Engineer: The target is a putative gamma-glutamylcyclotransferase from Chlorellaceae: MVVLPSRSGIDLGSERLRHRFTIGWALMTDIFVYGTLQYPEVLRALIGRVPDLTPATLTGYRRYCVSQQVFPAIIPGEADDSVKGYTLYGLNAHEVKVMDEFESEEYVKTAGAVLNAETGRPESVLYYVWHPSLESQLERRSWSPEAFREQHLQAYTKMCIEFAAELRSRAQW

The starting nanobody, numbered sequentially along its chain, is: EVQLVESGGGLVQTGDSLRLSCAASGSTEGIYLMAWFRQAPGKQRELVARVWLSGLTRYADFAKVRFTISRDTAKQTVYLQMSSLRPEDTAVYYCAVKTLDGDYWGQGTQVTVSS

Folding the sequences together gives this model.
Amino acid sequence: MVVLPSRSGIDLGSERLRHRFTIGWALMTDIFVYGTLQYPEVLRALIGRVPDLTPATLTGYRRYCVSQQVFPAIIPGEADDSVKGYTLYGLNAHEVKVMDEFESEEYVKTAGAVLNAETGRPESVLYYVWHPSLESQLERRSWSPEAFREQHLQAYTKMCIEFAAELRSRAQW
Amino acid sequence: EVQLVESGGGLVQTGDSLRLSCAASGSTEGIYLMAWFRQAPGKQRELVARVWLSGLTRYADFAKVRFTISRDTAKQTVYLQMSSLRPEDTAVYYCAVKTLDGDYWGQGTQVTVSS
Repeated sequence: MVVLPSRSGIDLGSERLRHRFTIGWALMTDIFVYGTLQYPEVLRALIGRVPDLTPATLTGYRRYCVSQQVFPAIIPGEADDSVKGYTLYGLNAHEVKVMDEFESEEYVKTAGAVLNAETGRPESVLYYVWHPSLESQLERRSWSPEAFREQHLQAYTKMCIEFAAELRSRAQW
Repeated sequence: EVQLVESGGGLVQTGDSLRLSCAASGSTEGIYLMAWFRQAPGKQRELVARVWLSGLTRYADFAKVRFTISRDTAKQTVYLQMSSLRPEDTAVYYCAVKTLDGDYWGQGTQVTVSS
């Protein structure tokens, strides 16, 4: 039998009531991106803007190529492993939904902390981790941001424009 | 370059089911959209269904209830499950893919639904 920690004696969870309103402006989300979503061209194609962003590092993860794909994924690694990327600040609910549709069910949206490379401080963020049941689809070699930019970014951006158009058209059928 | 091989077509009766398969081979790394089209005699080629790499799907109106598109990313294969087939579904069914480097079509597989 597992004994759950006792909760505070505070009635009705006053902190929970403050969070019940979960309103669009109060539901801003910071997301750490480490793959194709770190490029301004891709972000502009998918969500129509480039959010404020800052270099950041996620520790405890490793980034691998996905078999037969041009994009990467991360999975948990050793404590001293890390992934460099960017924190995107102030995403609204619609923008997060577009990104969730783009990442699909192969990725699990995960909460954690990254180190802001400019301040050295930890920041709470969400990020996309490869689904554990699909680890066999990862190639155990590192994904190269530079190779992707040189070889695929332009065509990939065009695909993202098409994908965003597909999402918009679904509301009209 | 991508090669597409369709299979699963044939002659069936009204009300039957068929499952079409399309296997992609070659330089498949950049595939991001897989689709089925059909062309009946004397008609223009029309979309049946498509599936994005993310899993997002779209169907033609005639296909929404009776047909299901799916893909196996590991095998780079797309399927079309067709149920409750009708004579008006008689057509050559084509597999198509969009890739980062271009678009490709299969040779087609005949589906014939008899009364």

Analyst: However plausible they seem, all structures and binding effects here are computed rather than measured.

Engineer: How does Glu29Leu/Ile31Phe/Arg58Ser/Lys98Ala fare? The binder's Glu29 rests against target Gln68, Gln69 and Val70, while Arg58 salt-bridges target Glu166 and hydrogen-bonds to Ser169. Ile31 and Lys98 graze target Gln69 and Glu162, respectively.

Analyst: It ranks better and becomes the reference, the design that candidates are built on and compared with. Leu29 keeps the same neighbors, Ser58 hydrogen-bonds to target Glu166, and Gly30 and Phe31 gain backbone hydrogen bonds to target Gln68 and Gln69. A better-seated CDR1 may outweigh the lost salt bridge, though no single substitution can take the credit.

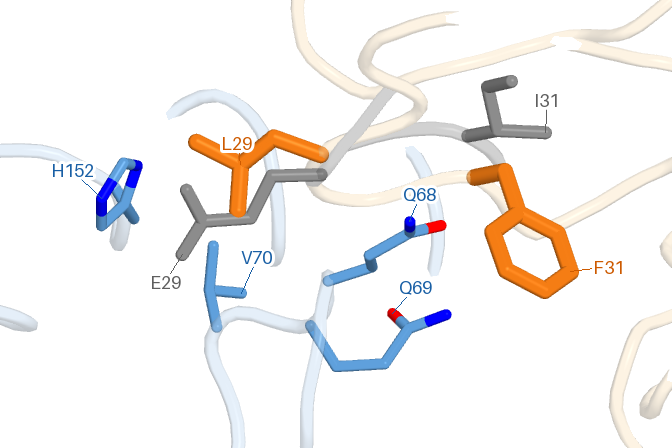
Glu29Leu/Ile31Phe, with old side chains gray and new ones orange, beside target Gln68, Gln69 and Val70 in blue. The close-ups each come from a single predicted structure, whose polar contacts are dashed; the description keeps to bonds found in a majority of the models.

Engineer: What about Tyr32Lys/Leu56Asp? Tyr32 lies against target Met159, and Leu56 sits among target Phe163, Glu166, Leu167 and Arg170.

Analyst: Predicted affinity is far lower, and the binder cannot be placed reliably. Both substitutions put charge against nonpolar surface, and Asp56 might also repel target Glu166.

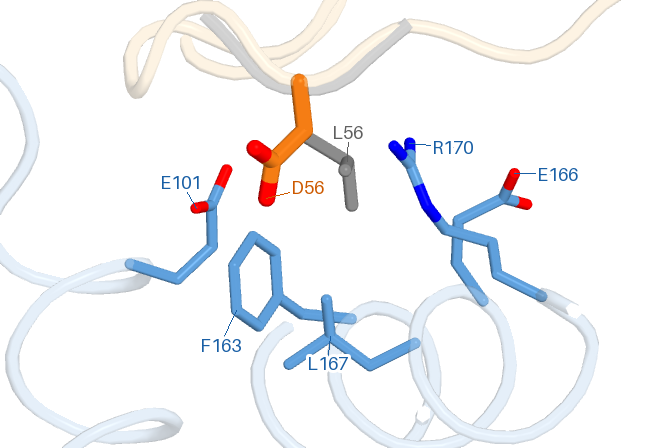
Leu56Asp overlaid on the reference pose, near target Phe163, Glu166, Leu167 and Arg170.

Engineer: And Phe31Ser/Leu56Phe/Ser58Gln/Leu100Val? Phe31 bonds to target Gln69, Leu56 covers the target's Phe163 patch, and Ser58 bonds to target Glu166. In CDR3, Leu100 meets target Val70, Ala155 and Tyr156.

Analyst: This candidate ranks far worse, with no dependable binding geometry. Resizing several interface side chains at once may spoil the fit.

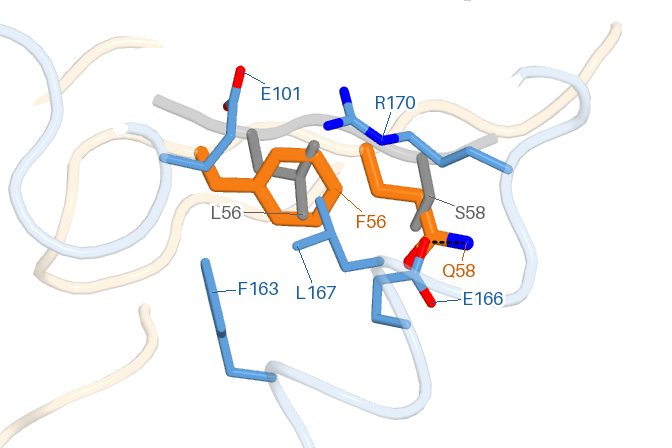
Leu56Phe/Ser58Gln beside target Phe163, Glu166, Leu167 and Arg170.

Engineer: What does Thr28Ile/Ser54Met do? Thr28 hydrogen-bonds to target Gln68. Ser54, in CDR2, bonds to the target's Glu101 backbone and touches its Phe102 and Phe163.

Analyst: It is predicted to strengthen binding and becomes the reference. Those hydrogen bonds go, and Ile28 only brushes Gln68, but Met54 lies against both phenylalanines and makes a backbone hydrogen bond to target Ser104. Its flexible, nonpolar side chain plausibly suits the rings better, although its effect is not isolated.

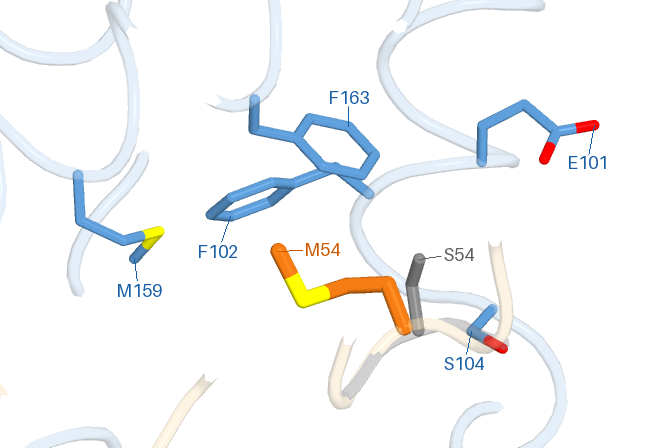
Ser54Met among target Glu101, Phe102, Ser104 and Phe163.

Engineer: Consider Gly30Asp/Leu53Lys/Gly55Tyr/Leu56Tyr. Gly30 bonds backbone to backbone with target Gln68, Leu53 touches target Phe71, Gly55 skims target Ser104, and Leu56 covers target Phe163 and Leu167.

Analyst: The set is computed to be strongly unfavorable, and its pose is uncertain. Replacing the glycines and enlarging position 56 could strain or crowd the loops.

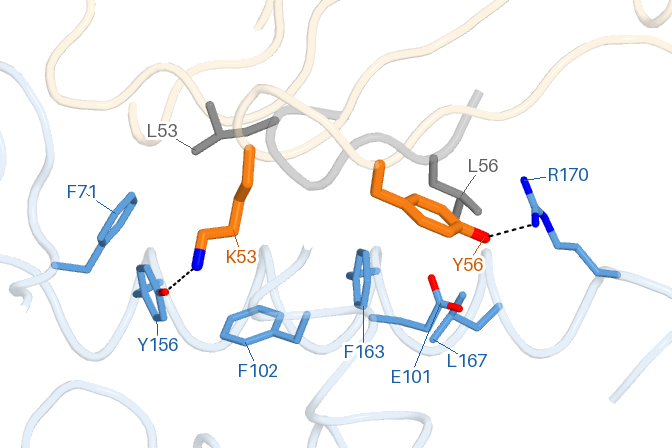
Leu53Lys/Leu56Tyr with target Phe71, Phe102, Phe163 and Leu167.

Engineer: How about Thr57Ile/Leu100Ile? Thr57's backbone bonds to target Arg170, and Leu100 nestles against target Val70, Ala155 and Tyr156.

Analyst: Predicted affinity is about unchanged, so the reference stays. Ile57 keeps the bond, which needs no particular side chain. Ile100 trades target Ala155 for His152, and Leu56 loses contact with target Glu166. A same-sized aliphatic residue seems tolerated at 100.

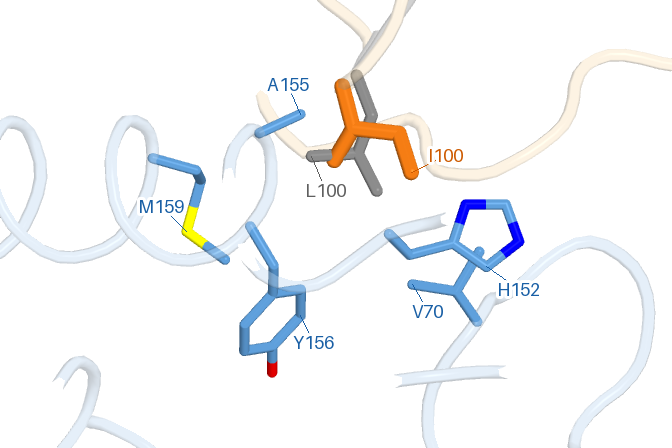
Leu100Ile beside target Val70, His152, Ala155 and Tyr156.

Engineer: And Gly30Ser/Phe31Val/Leu56Phe/Ser58Thr? The Gly30 and Phe31 backbones hold target Gln68 and Gln69, Leu56 occupies the target's Phe163 patch, and Ser58 now only grazes target Glu166 and Arg170.

Analyst: It ranks lower than the reference. The backbone bonds survive, Phe56 also reaches target Glu101, Thr58 bonds to target Glu166, and binder Arg71 gains a salt bridge to target Glu105. Leu29 loses target Val70, but with those gains the contacts do not readily explain the decline.

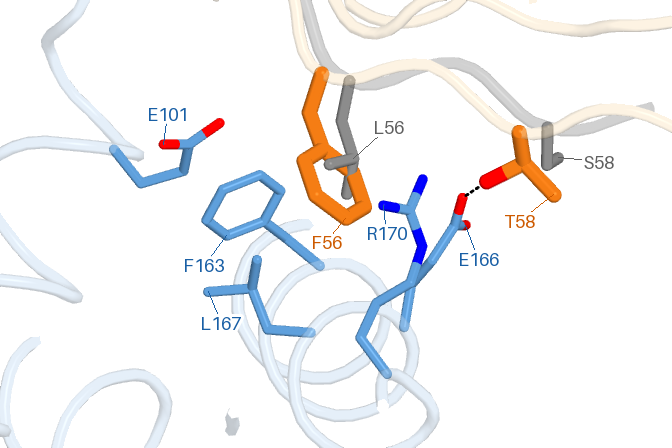
Leu56Phe/Ser58Thr near target Glu101, Phe163, Glu166 and Arg170.

Engineer: What happens with Ile28Gln/Met54Thr/Thr57Asp/Leu100Tyr? Ile28 brushes target Gln68, Met54 covers target Phe102 and Phe163, Thr57 bonds to target Arg170, and Leu100 sits by target Val70 and Tyr156.

Analyst: Binding is predicted to weaken greatly. Thr54 keeps the bond to target Ser104 but leaves the phenylalanines, while Tyr100 extends to target Met159. Binder Phe31 and Gln76 lose their hydrogen bonds to target Gln69 and Gln68. Uncovering the rings and loosening the hold on that loop may both contribute.

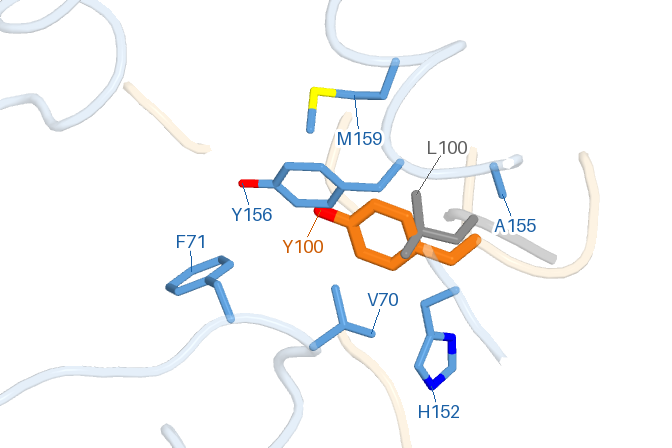
Leu100Tyr among target Val70, Ala155, Tyr156 and Met159.

Engineer: Take Ser27Thr/Ile28Glu/Trp52Tyr/Leu100Val. Ser27 and Ile28 lightly touch target Gln68, Trp52 spans target Met159, Glu162, Phe163 and Glu166, and Leu100 meets the target's Val70 patch.

Analyst: It ranks far lower and yields no trustworthy pose. Smaller side chains at 52 and 100 may cover too little of the target's helical surface.

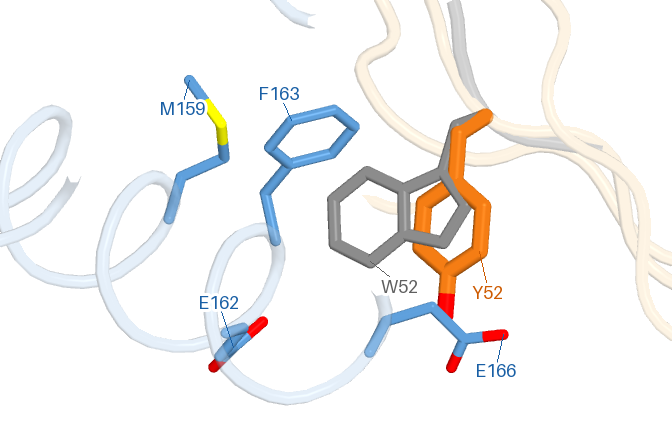
Trp52Tyr overlaid on the reference pose, against target Met159, Glu162, Phe163 and Glu166.

Engineer: What of Leu53Arg/Gly55Ser/Thr57Ile/Thr99Gly? Leu53 touches target Phe71, Gly55 skims target Ser104, Thr57 bonds to target Arg170, and Thr99 has no lasting target contact.

Analyst: Predicted affinity is higher, making this the reference. Arg53 keeps Phe71 and salt-bridges target Glu106, while Ser55 hydrogen-bonds to target Glu105. Ile57 retains its bond to Arg170, joined by Ser58, and Gly99 stays off the target. Ser27 settles against target Gln68 as Leu29 leaves Gln68 and Gln69. Complementing the acidic loop is a likely benefit, but the gain belongs to the whole set.

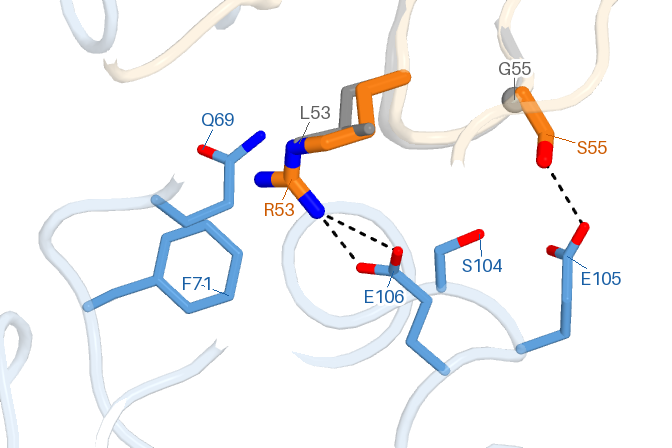
Leu53Arg/Gly55Ser beside target Phe71, Ser104, Glu105 and Glu106.

Engineer: How does Tyr32Val/Trp52Val/Ser55Leu/Leu100Tyr compare? Tyr32 and Trp52 both engage target Met159 and Glu162, Ser55 bonds to target Glu105, and Leu100 touches target Val70, Ala155 and Tyr156.

Analyst: This candidate is computed to be highly unfavorable, with its placement unresolved. Valines probably cannot replace the broad aromatic surfaces, and leucine lacks serine's hydroxyl.

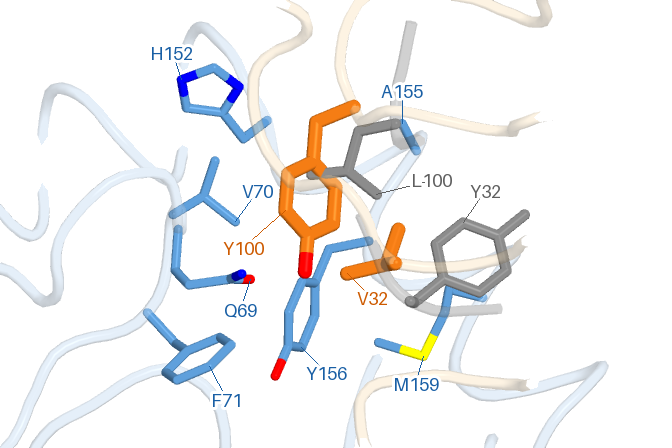
Tyr32Val/Leu100Tyr near target Val70, Ala155, Tyr156 and Met159.

Engineer: And Leu29Lys/Phe31Val/Ser55Arg/Leu100Phe? Both leucines contact target Val70, while Phe31 and Ser55 bond to target Gln69 and Glu105, respectively.

Analyst: It ranks much worse. Arg55 forms a salt bridge with Glu105 and Phe100 reaches target Met159, but Lys29 and Val31 make only glancing contact. Binder Ser27 and Gln76 slip off target Gln68, and Ser58 loses its bond to target Arg170. The new salt bridge apparently cannot offset a loosened CDR1. The Gln69 bond also vanishes in the candidate carrying Thr54 and Tyr100, so a ring at 100 might displace that loop.

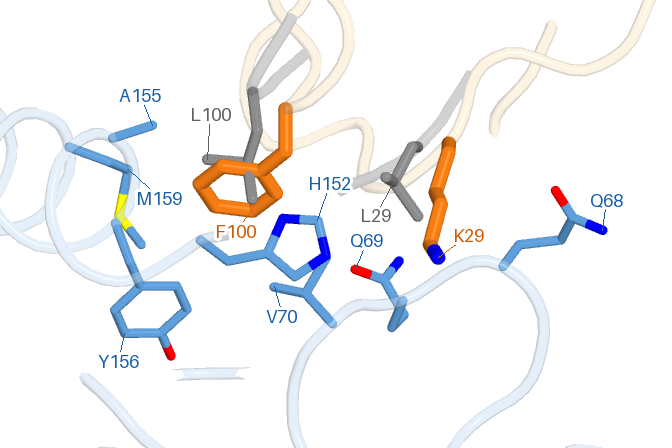
Leu29Lys/Leu100Phe with target Gln68, Gln69, Val70 and Tyr156.

Engineer: What does Phe31Arg/Arg50Val do? Phe31's backbone bonds to target Gln69, and Arg50 salt-bridges target Glu166.

Analyst: The pair is predicted to weaken binding sharply, and no reliable contacts can be read. Valine cannot form that salt bridge, a plausible cost, though Arg31 may matter too.

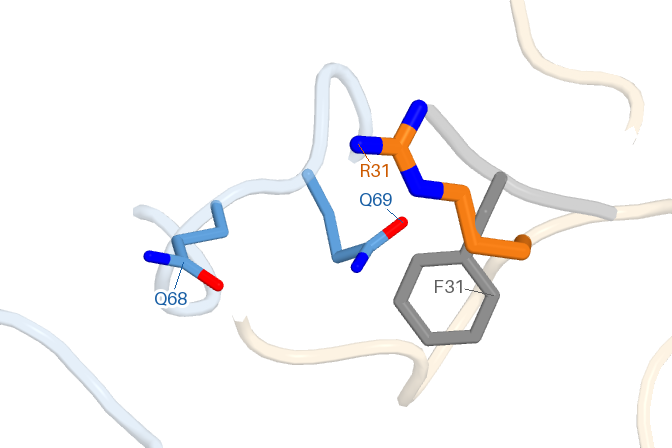
Phe31Arg beside target Gln68 and Gln69.

Engineer: Consider Ser27Glu/Leu29Ser/Arg50Lys/Trp52Tyr. Ser27 touches target Gln68, Leu29 touches target Val70, Arg50 pairs with target Glu166, and Trp52 lies along the target helix from Met159 to Glu166.

Analyst: Predicted affinity is much lower. Lys50 keeps the salt bridge, but Tyr52 covers only target Glu162 and Phe163, and Glu27 and Ser29 hardly reach the target. Arg53 shifts from target Glu106 to Phe102 and Tyr156, while Met54 loses target Phe102 and Ser104. The smaller ring may let CDR2 settle differently as CDR1 loses its grip.

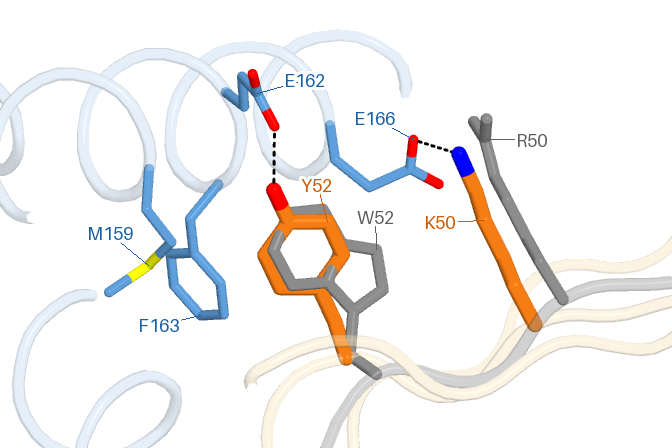
Arg50Lys/Trp52Tyr against target Met159, Glu162, Phe163 and Glu166.

Engineer: How about Ser27Arg/Gly30Lys/Tyr32Phe/Arg53Ser? Ser27 and Gly30 engage target Gln68, Tyr32 meets target Met159 and Glu162, and Arg53 contacts target Phe71 and Glu106.

Analyst: It ranks far below the reference, without a convincing pose. Removing the groups that bond to Glu162 and Glu106 may be costly, but their effects cannot be separated from the added CDR1 charges.

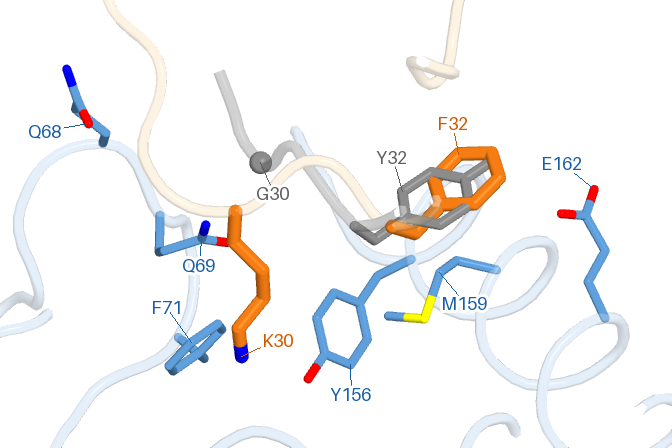
Gly30Lys/Tyr32Phe overlaid on the reference pose, near target Gln68, Gln69, Met159 and Glu162.

Engineer: Which design ranks highest overall?

Analyst: The one carrying Thr28Ile/Glu29Leu/Ile31Phe/Leu53Arg/Ser54Met/Gly55Ser/Thr57Ile/Arg58Ser/Lys98Ala/Thr99Gly. It ranks far better than the start, with a confidently predicted interface: EVQLVESGGGLVQTGDSLRLSCAASGSILGFYLMAWFRQAPGKQRELVARVWRMSLISYADFAKVRFTISRDTAKQTVYLQMSSLRPEDTAVYYCAVAGLDGDYWGQGTQVTVSS

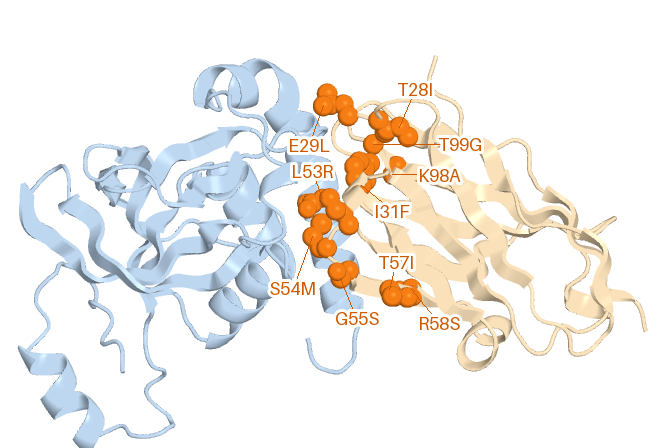
The whole final complex, with the target pale blue, the binder pale orange and substituted side chains as orange spheres.

Engineer: What does this target want from a binder?

Analyst: The predictions favor a nonpolar center in CDR2: a broad ring at 52, methionine at 54 and leucine at 56, together covering target Phe102, Met159, Phe163 and Leu167. Around it they favor partners for the target's acids, with Arg50 and Ser58 facing Glu166, Arg53 facing Glu106, Ser55 facing Glu105, and Tyr32 facing Glu162.

They also favor aliphatic side chains against target Val70, namely leucine at 29 and leucine or isoleucine at 100. The binder backbone at 30, 31 and 57 supplies hydrogen bonds to target Gln68, Gln69 and Arg170.

The predictions argue against shrinking Trp52 or Met54, replacing Tyr32 or Arg50, putting a charge or a ring at 56, or using valine or an aromatic at 100. Because substitutions come in groups, these preferences are inferences. Added contacts alone are not enough: several candidates gain some, lose part of their hold on the target's Gln68 to Val70 loop, and rank lower.